# Reading an antibody interface on an antibiotic biosynthesis monooxygenase

The antibody Fv in this series covered a mostly helical surface of its target, an antibiotic biosynthesis monooxygenase. The patch, which also took in adjoining loop residues, mixed charged side chains with hydrophobic ones and exposed backbone.

Target sequence: MAYVVQAVWTARDGEESAVADIVRIITPLSRQEPGNLGYQAHVSTDDPRRFMIYEQYVDAAAFEAHRASAHFQKYVVGDCLARLASREVVAYEPLDP

Starting Fv: VH: QVQLVQSGAEVKKPGASVKVSCKASGYTFTRYFMNWMRQAPGQGLEWMGWIFPRNGKATYADKFQGRVTFTLDTSISTAYMELSRLRSDDTAVYYCARDDYDSDIEAEYWGQGTLVTVSS VL: DVVMTQSPLSLPVTLGQPASISCRSSQSLLLKNGNNPLHWYLQKPGQSPQLLIYLASKRFSGVPDRFSGSGSGTDFTLKISRVEAEDVGVYYCMQAKYFPPTFGQGTKLEIK

Predicted starting complex, target first:
Amino acid sequence: MAYVVQAVWTARDGEESAVADIVRIITPLSRQEPGNLGYQAHVSTDDPRRFMIYEQYVDAAAFEAHRASAHFQKYVVGDCLARLASREVVAYEPLDP
Amino acid sequence: QVQLVQSGAEVKKPGASVKVSCKASGYTFTRYFMNWMRQAPGQGLEWMGWIFPRNGKATYADKFQGRVTFTLDTSISTAYMELSRLRSDDTAVYYCARDDYDSDIEAEYWGQGTLVTVSS
Amino acid sequence: DVVMTQSPLSLPVTLGQPASISCRSSQSLLLKNGNNPLHWYLQKPGQSPQLLIYLASKRFSGVPDRFSGSGSGTDFTLKISRVEAEDVGVYYCMQAKYFPPTFGQGTKLEIK
């Protein structure tokens, strides 16, 4: 059963472009992970600081592997998180099997 | 041209601390992750962790957590590694090495190394 | 952590002859796009390591074309088509797919 993740990142004022650039770097890297089924980032039409990432993984272990990847540790943990005012990450299961 | 110049060799007693410097030139210091590695005499390379100079955030290998601290002085483009509570098995050459941020290249350029000898 | 295992650990070679060094990863380094984050370094006597090959097969700038890398997944090979005196030193592989990055134990190449 797929393991779905919604991440909402709100950039600090003036960090919008840097966060967008990081998201563009990590999107193809995340899509290359063996356990990733989808990874798509969005920017709010109302607030250019607010990003939403829709992520799908084969299971919870595949999401753990995503967080343990070198690219997540380097670009998300090492750079992006310091540029955020807030971050919310919530996991889901598909309602319609 | 990218250049990483490290401080000179040090001799320390067990229980002391050592601080190694790595001065960078030839690039924008704040744009690139800086790694620290070490190599005990006759042994292979060991990754100690990295620091991102723009935000000062350091990540340490589990083995060194609690004993090592990475710091920066961005005004002089210099990274520092301080290792505390030294033991004889901390005798090694310590290296700084820079990653490329937007490419698939890690530890692209290396400092010349700093020998730290810990002996009673 | 991902264990990188090199063989041989010691490699005596006659000048002008080929050399081959193996590196095996405890986990697959293969990405969906066909890349493998696996790098090769040479540490010449008394020097710091220098990058030779990145992403398993790509030569770094200024590296002679007698050096080549190949392999995918868990098995990787560095080849030197004709060994020169300046190639003496210790060769390391390093994986960069999984955190933390990890090195092989090294292969010492020396001239017989």

Every structure and binding effect described here was predicted by computation rather than measured. HC and LC mark the antibody's heavy and light chains, each numbered sequentially. Each variant was compared with the parent, meaning the best design up to that point.

## 1. HC R31V

The R31V mutation in CDR-H1 ranked lower than the parent and was not kept. HC Arg31 had made no consistent contact with the target, yet with valine there the complex could not be modelled reliably. The contacts did not explain this result.

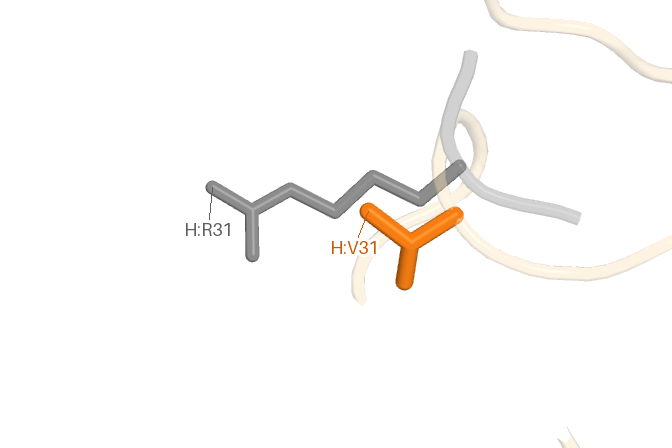
HC R31V, with the old side chain in gray and the new one in orange; target residues, blue in these close-ups, are here too distant to be drawn. Here and below, any dashes link polar atoms that lie close in one sampled model; the text follows the consensus of the predictions, so the two can differ.

## 2. HC R54Y

In CDR-H2, R54Y was predicted to be neutral, and the parent stayed. HC Arg54 had formed a salt bridge with target Glu15 while lying against target Arg83, another positive residue. Tyrosine kept the packing against Arg83 but gave up both the attraction and the repulsion, which may have roughly cancelled.

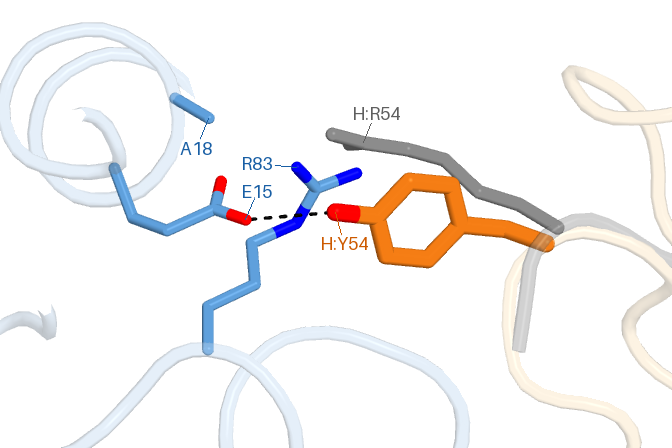
HC R54Y with target Glu15, Ala18 and Arg83.

## 3. LC K32Y

The K32Y variant in CDR-L1 underperformed badly in silico and was dropped. LC Lys32 had rested against target Gln32 and Pro34, with a backbone-to-backbone hydrogen bond to Gln32 and a hydrogen bond to the backbone of target Asn36. The tyrosine variant gave no dependable binding geometry, so its contacts could not be read. A rigid ring may suit this spot less well than a flexible chain ending in an amine.

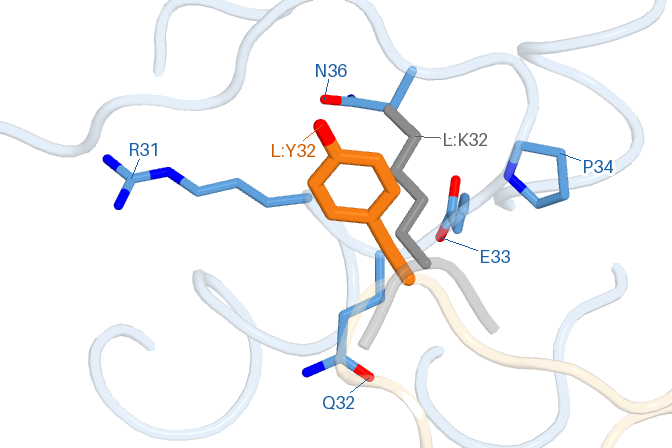
LC K32Y laid onto the parent's pose, with target Arg31, Gln32, Glu33, Pro34 and Asn36.

## 4. HC R54G

R54G ranked about level with the parent and was not adopted. Glycine lost the arginine's contacts with target Glu15 and Arg83 and made no lasting ones of its own. Nearby, HC Asn55 gained a hydrogen bond to the backbone of target Asp79, and HC Lys57 settled against target Gly78. That the whole side chain could go suggested that arginine offered little net benefit, although its neighbors may have compensated.

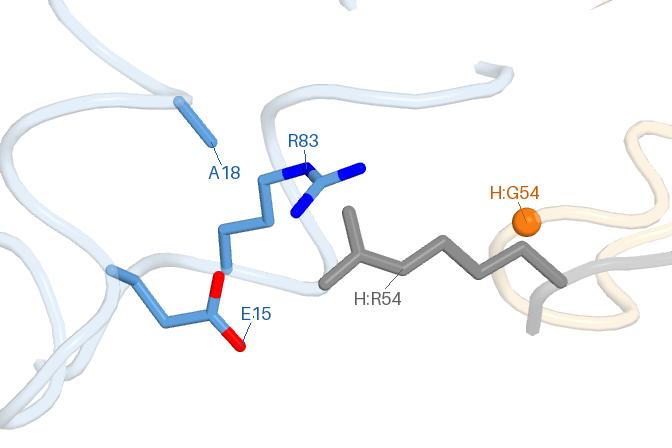
HC R54G with target Glu15, Ala18 and Arg83.

## 5. LC Y98F

Y98F in CDR-L3 was predicted to be harmless but brought no gain, so tyrosine stayed. LC Tyr98 had only grazed target Ala68 and Ala70, and phenylalanine just brushed Ala70. The hydroxyl that distinguishes these side chains apparently did little at the interface.

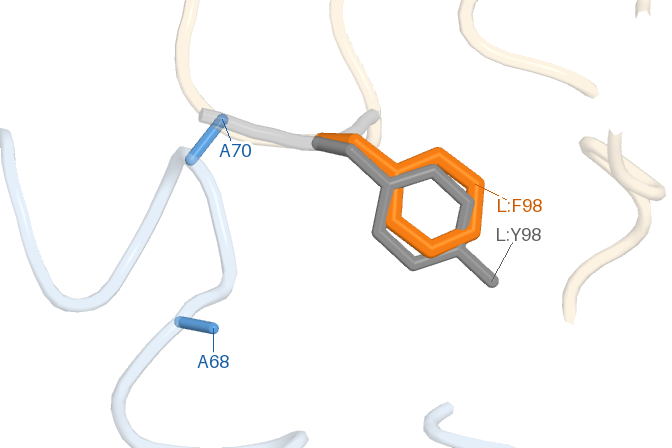
LC Y98F with target Ala68 and Ala70.

## 6. HC S103L

S103L in CDR-H3 was predicted to be strongly deleterious and was discarded. HC Ser103 had made only glancing contact with target Tyr75, and the leucine variant could not be placed on the target with confidence. So slight a contact did not account for the loss. One possibility is that a larger, hydrophobic side chain disturbed the shape of the loop.

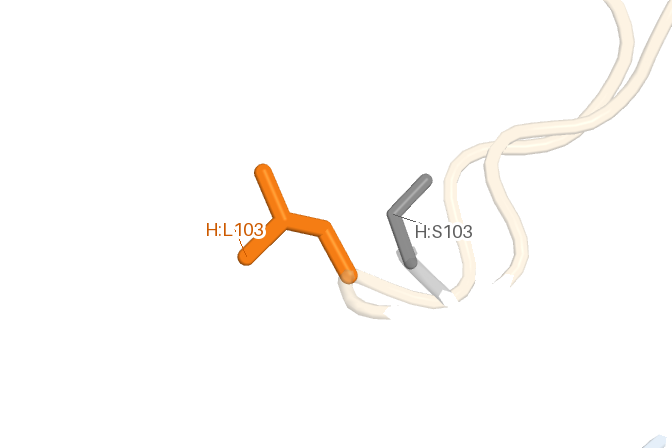
HC S103L, with no target residue near enough to be drawn.

## 7. LC K97Y

The K97Y variant in CDR-L3 far outperformed the parent in silico and took its place. LC Lys97 had engaged the target through a backbone-to-backbone hydrogen bond with Ala70. Tyrosine preserved that bond and added packing against target His71, while HC Lys57 lost its contact with target Val77. An aromatic ring offers histidine a broad, rigid surface, and this probably underlay the gain.

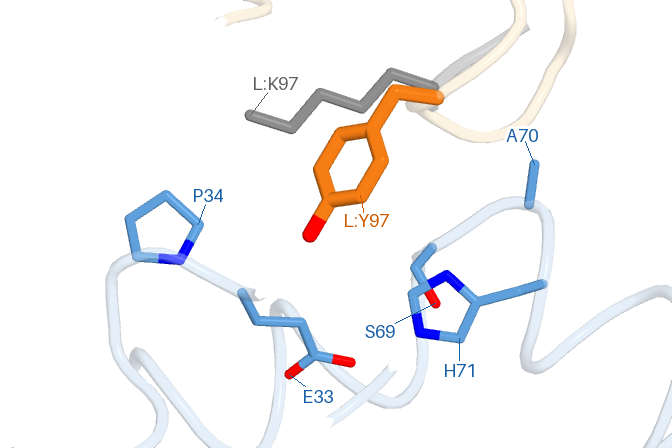
LC K97Y with target Glu33, Pro34, Ser69, Ala70 and His71.

## 8. HC R54D

R54D was expected to enhance affinity and was carried forward alongside LC K97Y. In the parent, HC Arg54 had pressed against the like charge of target Arg83. Aspartate formed a salt bridge with that residue instead, though it also sat near the negative charge of target Asp79. The new attraction appeared to outweigh the new repulsion, giving an advantage that uncharged tyrosine and glycine had not.

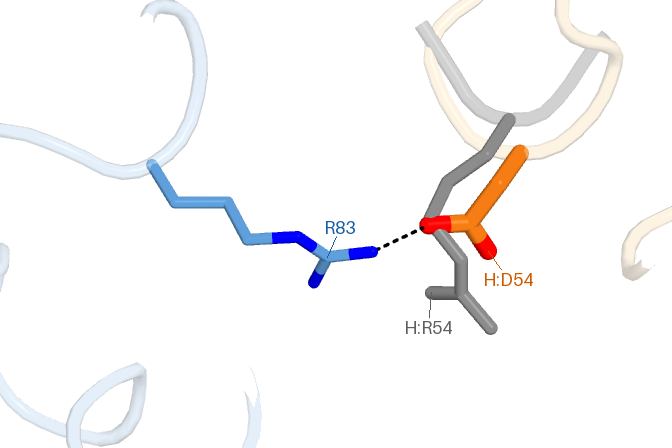
HC R54D with target Arg83.

## 9. LC K32Y

Made on the updated parent, K32Y again ranked far lower, and lysine was retained. This time the contacts could be compared. Like lysine, tyrosine made the backbone bond with target Gln32 and lay against Gln32, Glu33 and Pro34, but it hydrogen-bonded to the backbone of target Gly35 in place of Asn36. The Asn36 bond or the positive charge may have mattered, although so modest a shift did not fully explain so large a penalty.

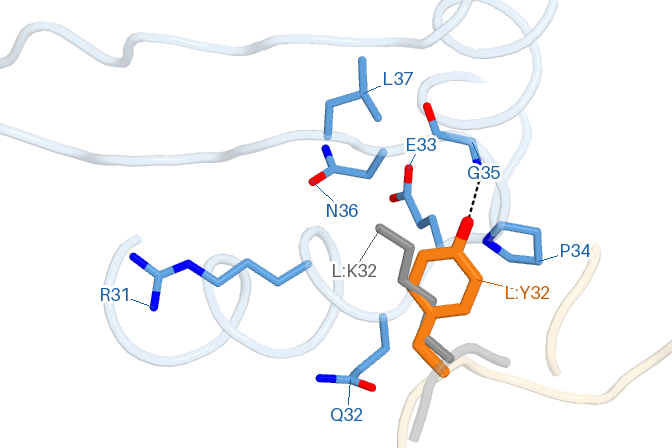
LC K32Y with the target stretch from Arg31 to Leu37.

## 10. LC Y97V

Y97V was expected to reduce affinity and was set aside. LC Tyr97 had packed against target Ser69 and His71 in this parent, whereas valine kept only the backbone bond with target Ala70. Lysine, tyrosine and valine all made that bond, so the advantage of tyrosine most likely came from its side chain. Valine is hydrophobic but was apparently too short to substitute.

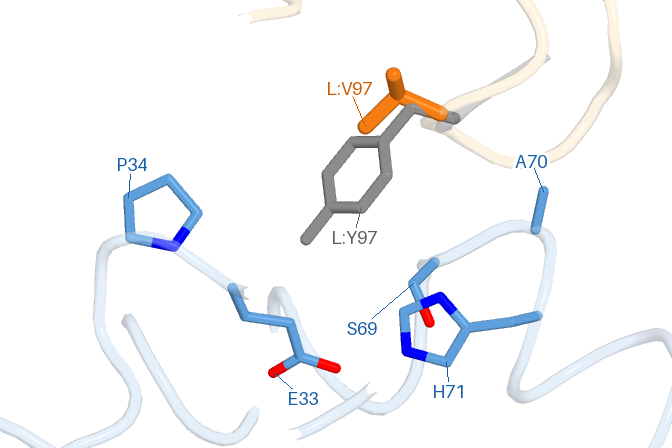
LC Y97V with target Glu33, Pro34, Ser69, Ala70 and His71.

## 11. HC F33W

For F33W in CDR-H1, the prediction was neutral, leaving the parent unchanged. HC Phe33 had sat against target Lys74 and Gly78. Tryptophan kept Lys74 and exchanged Gly78 for target Tyr75 and Asp79. The site seemed to accept either aromatic residue, with no reward for the larger ring.

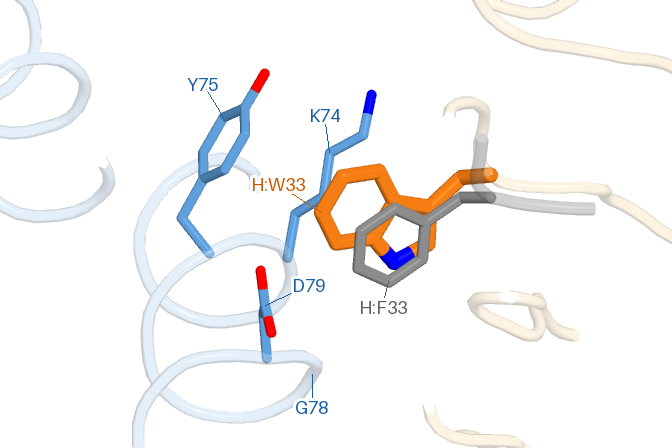
HC F33W with target Lys74, Tyr75, Gly78 and Asp79.

## 12. HC D54G

D54G was predicted to be harmful, so aspartate remained. Glycine gave up the salt bridge with target Arg83 and held no stable contact, and HC Asp100 lost its backbone hydrogen bond to target Lys74. Glycine had been neutral as a replacement for arginine, presumably because arginine contributed little on balance. Here it displaced a residue that seemed to be doing useful work.

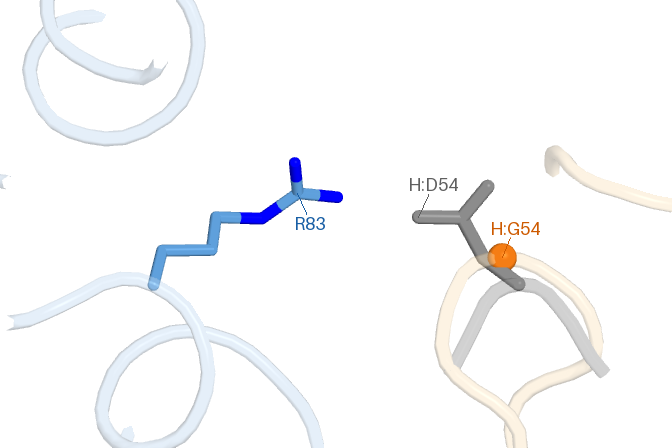
HC D54G with target Arg83.

## 13. LC N33Q

With N33Q in CDR-L1, the design ranked about the same, and the mutation was not kept. LC Asn33 had hydrogen-bonded to target Gln32 and packed against it, while the longer glutamine hardly met it. LC Lys32 also lost its packing with target Glu33. However, LC Asn35 picked up a hydrogen bond to target Gln32 and LC Phe99 gained contact with target Ala70, which may have offset the losses.

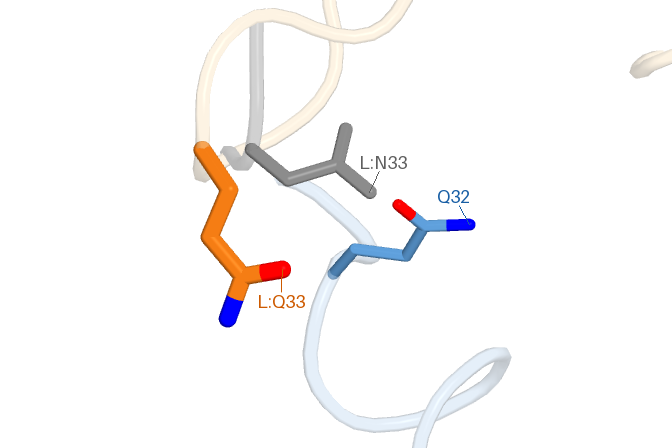
LC N33Q with target Gln32.

## 14. HC F52R

The F52R variant in CDR-H2 underperformed in silico by a wide margin and was rejected. HC Phe52 had lain against target Asp79. Arginine kept that contact and added a salt bridge to Asp79 and a hydrogen bond to the backbone of target Lys74. Elsewhere, HC Phe33 lost contact with target Gly78, and HC Asp54 lost its salt bridge with target Arg83, along with its unfavorable closeness to Asp79. The disruption of neighboring contacts, perhaps with the cost of stripping water from a new charge, seemed to outweigh the added bonds.

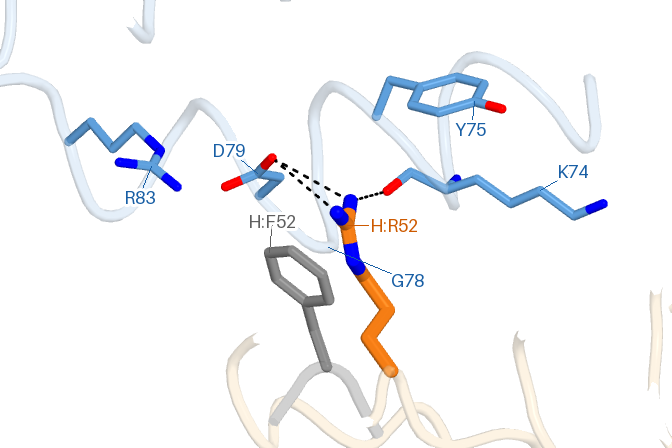
HC F52R with target Lys74, Tyr75, Gly78, Asp79 and Arg83.

## 15. HC D102G

D102G in CDR-H3 was predicted to be beneficial and was kept. HC Asp102 had rested against the hydrophobic target Ile25, a poor partner for a carboxylate. Glycine dropped that contact and made a backbone hydrogen bond to target Tyr75, while HC Tyr101 lost its own backbone bond to that residue. The gain may have come from removing an awkwardly placed charge, from glycine's backbone freedom, or from both.

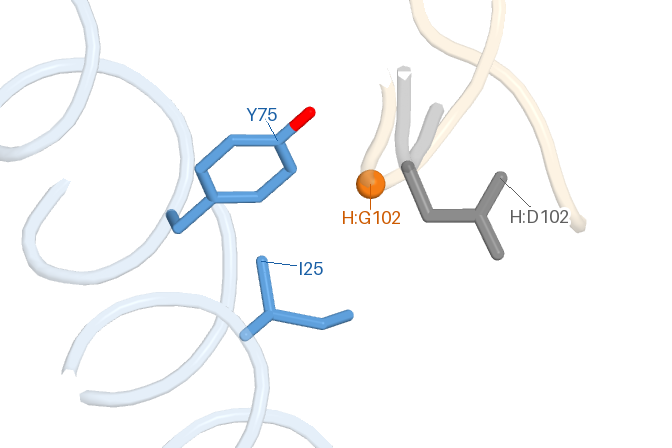
HC D102G with target Ile25 and Tyr75.

## The resulting design

The best design combined LC K97Y + HC R54D + HC D102G. It ranked far higher than the starting Fv, and its interface was modelled with confidence.

Final Fv: VH: QVQLVQSGAEVKKPGASVKVSCKASGYTFTRYFMNWMRQAPGQGLEWMGWIFPDNGKATYADKFQGRVTFTLDTSISTAYMELSRLRSDDTAVYYCARDDYGSDIEAEYWGQGTLVTVSS VL: DVVMTQSPLSLPVTLGQPASISCRSSQSLLLKNGNNPLHWYLQKPGQSPQLLIYLASKRFSGVPDRFSGSGSGTDFTLKISRVEAEDVGVYYCMQAYYFPPTFGQGTKLEIK

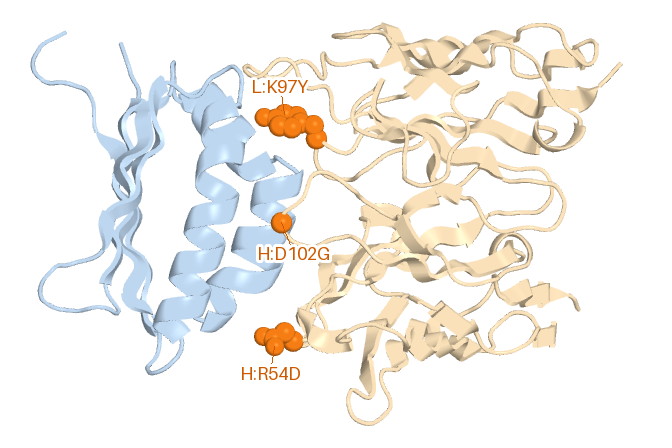
The whole final complex, with the target in pale blue, the antibody in pale orange and the side chains that differ from the start as orange spheres.

## What this target wants from a binder

The modelled heavy-chain interface centered on target Lys74 through Asp79. HC Phe33, Trp50, Phe52 and Tyr101 supplied aromatic packing, and HC Asp99 formed a salt bridge with Lys74. Of these, only positions 33 and 52 were varied: the predictions accepted phenylalanine or tryptophan at HC 33 and strongly preferred phenylalanine to arginine at HC 52. Around this core, they favored an acidic aspartate at HC 54, facing target Arg83, and glycine over aspartate at HC 102, near target Ile25 and Tyr75.

On the light chain, the predictions favored an aromatic tyrosine at LC 97, against target His71, and a flexible, positive lysine at LC 32, reaching the backbone of target Asn36. Conservative changes at LC 33 and LC 98 made little difference.

The predictions argued against tyrosine at LC 32, valine or lysine at LC 97, and a new salt bridge gained at the expense of neighboring contacts. They also disfavored valine at HC 31 and leucine at HC 103, so positions with little direct contact should not be assumed free to change.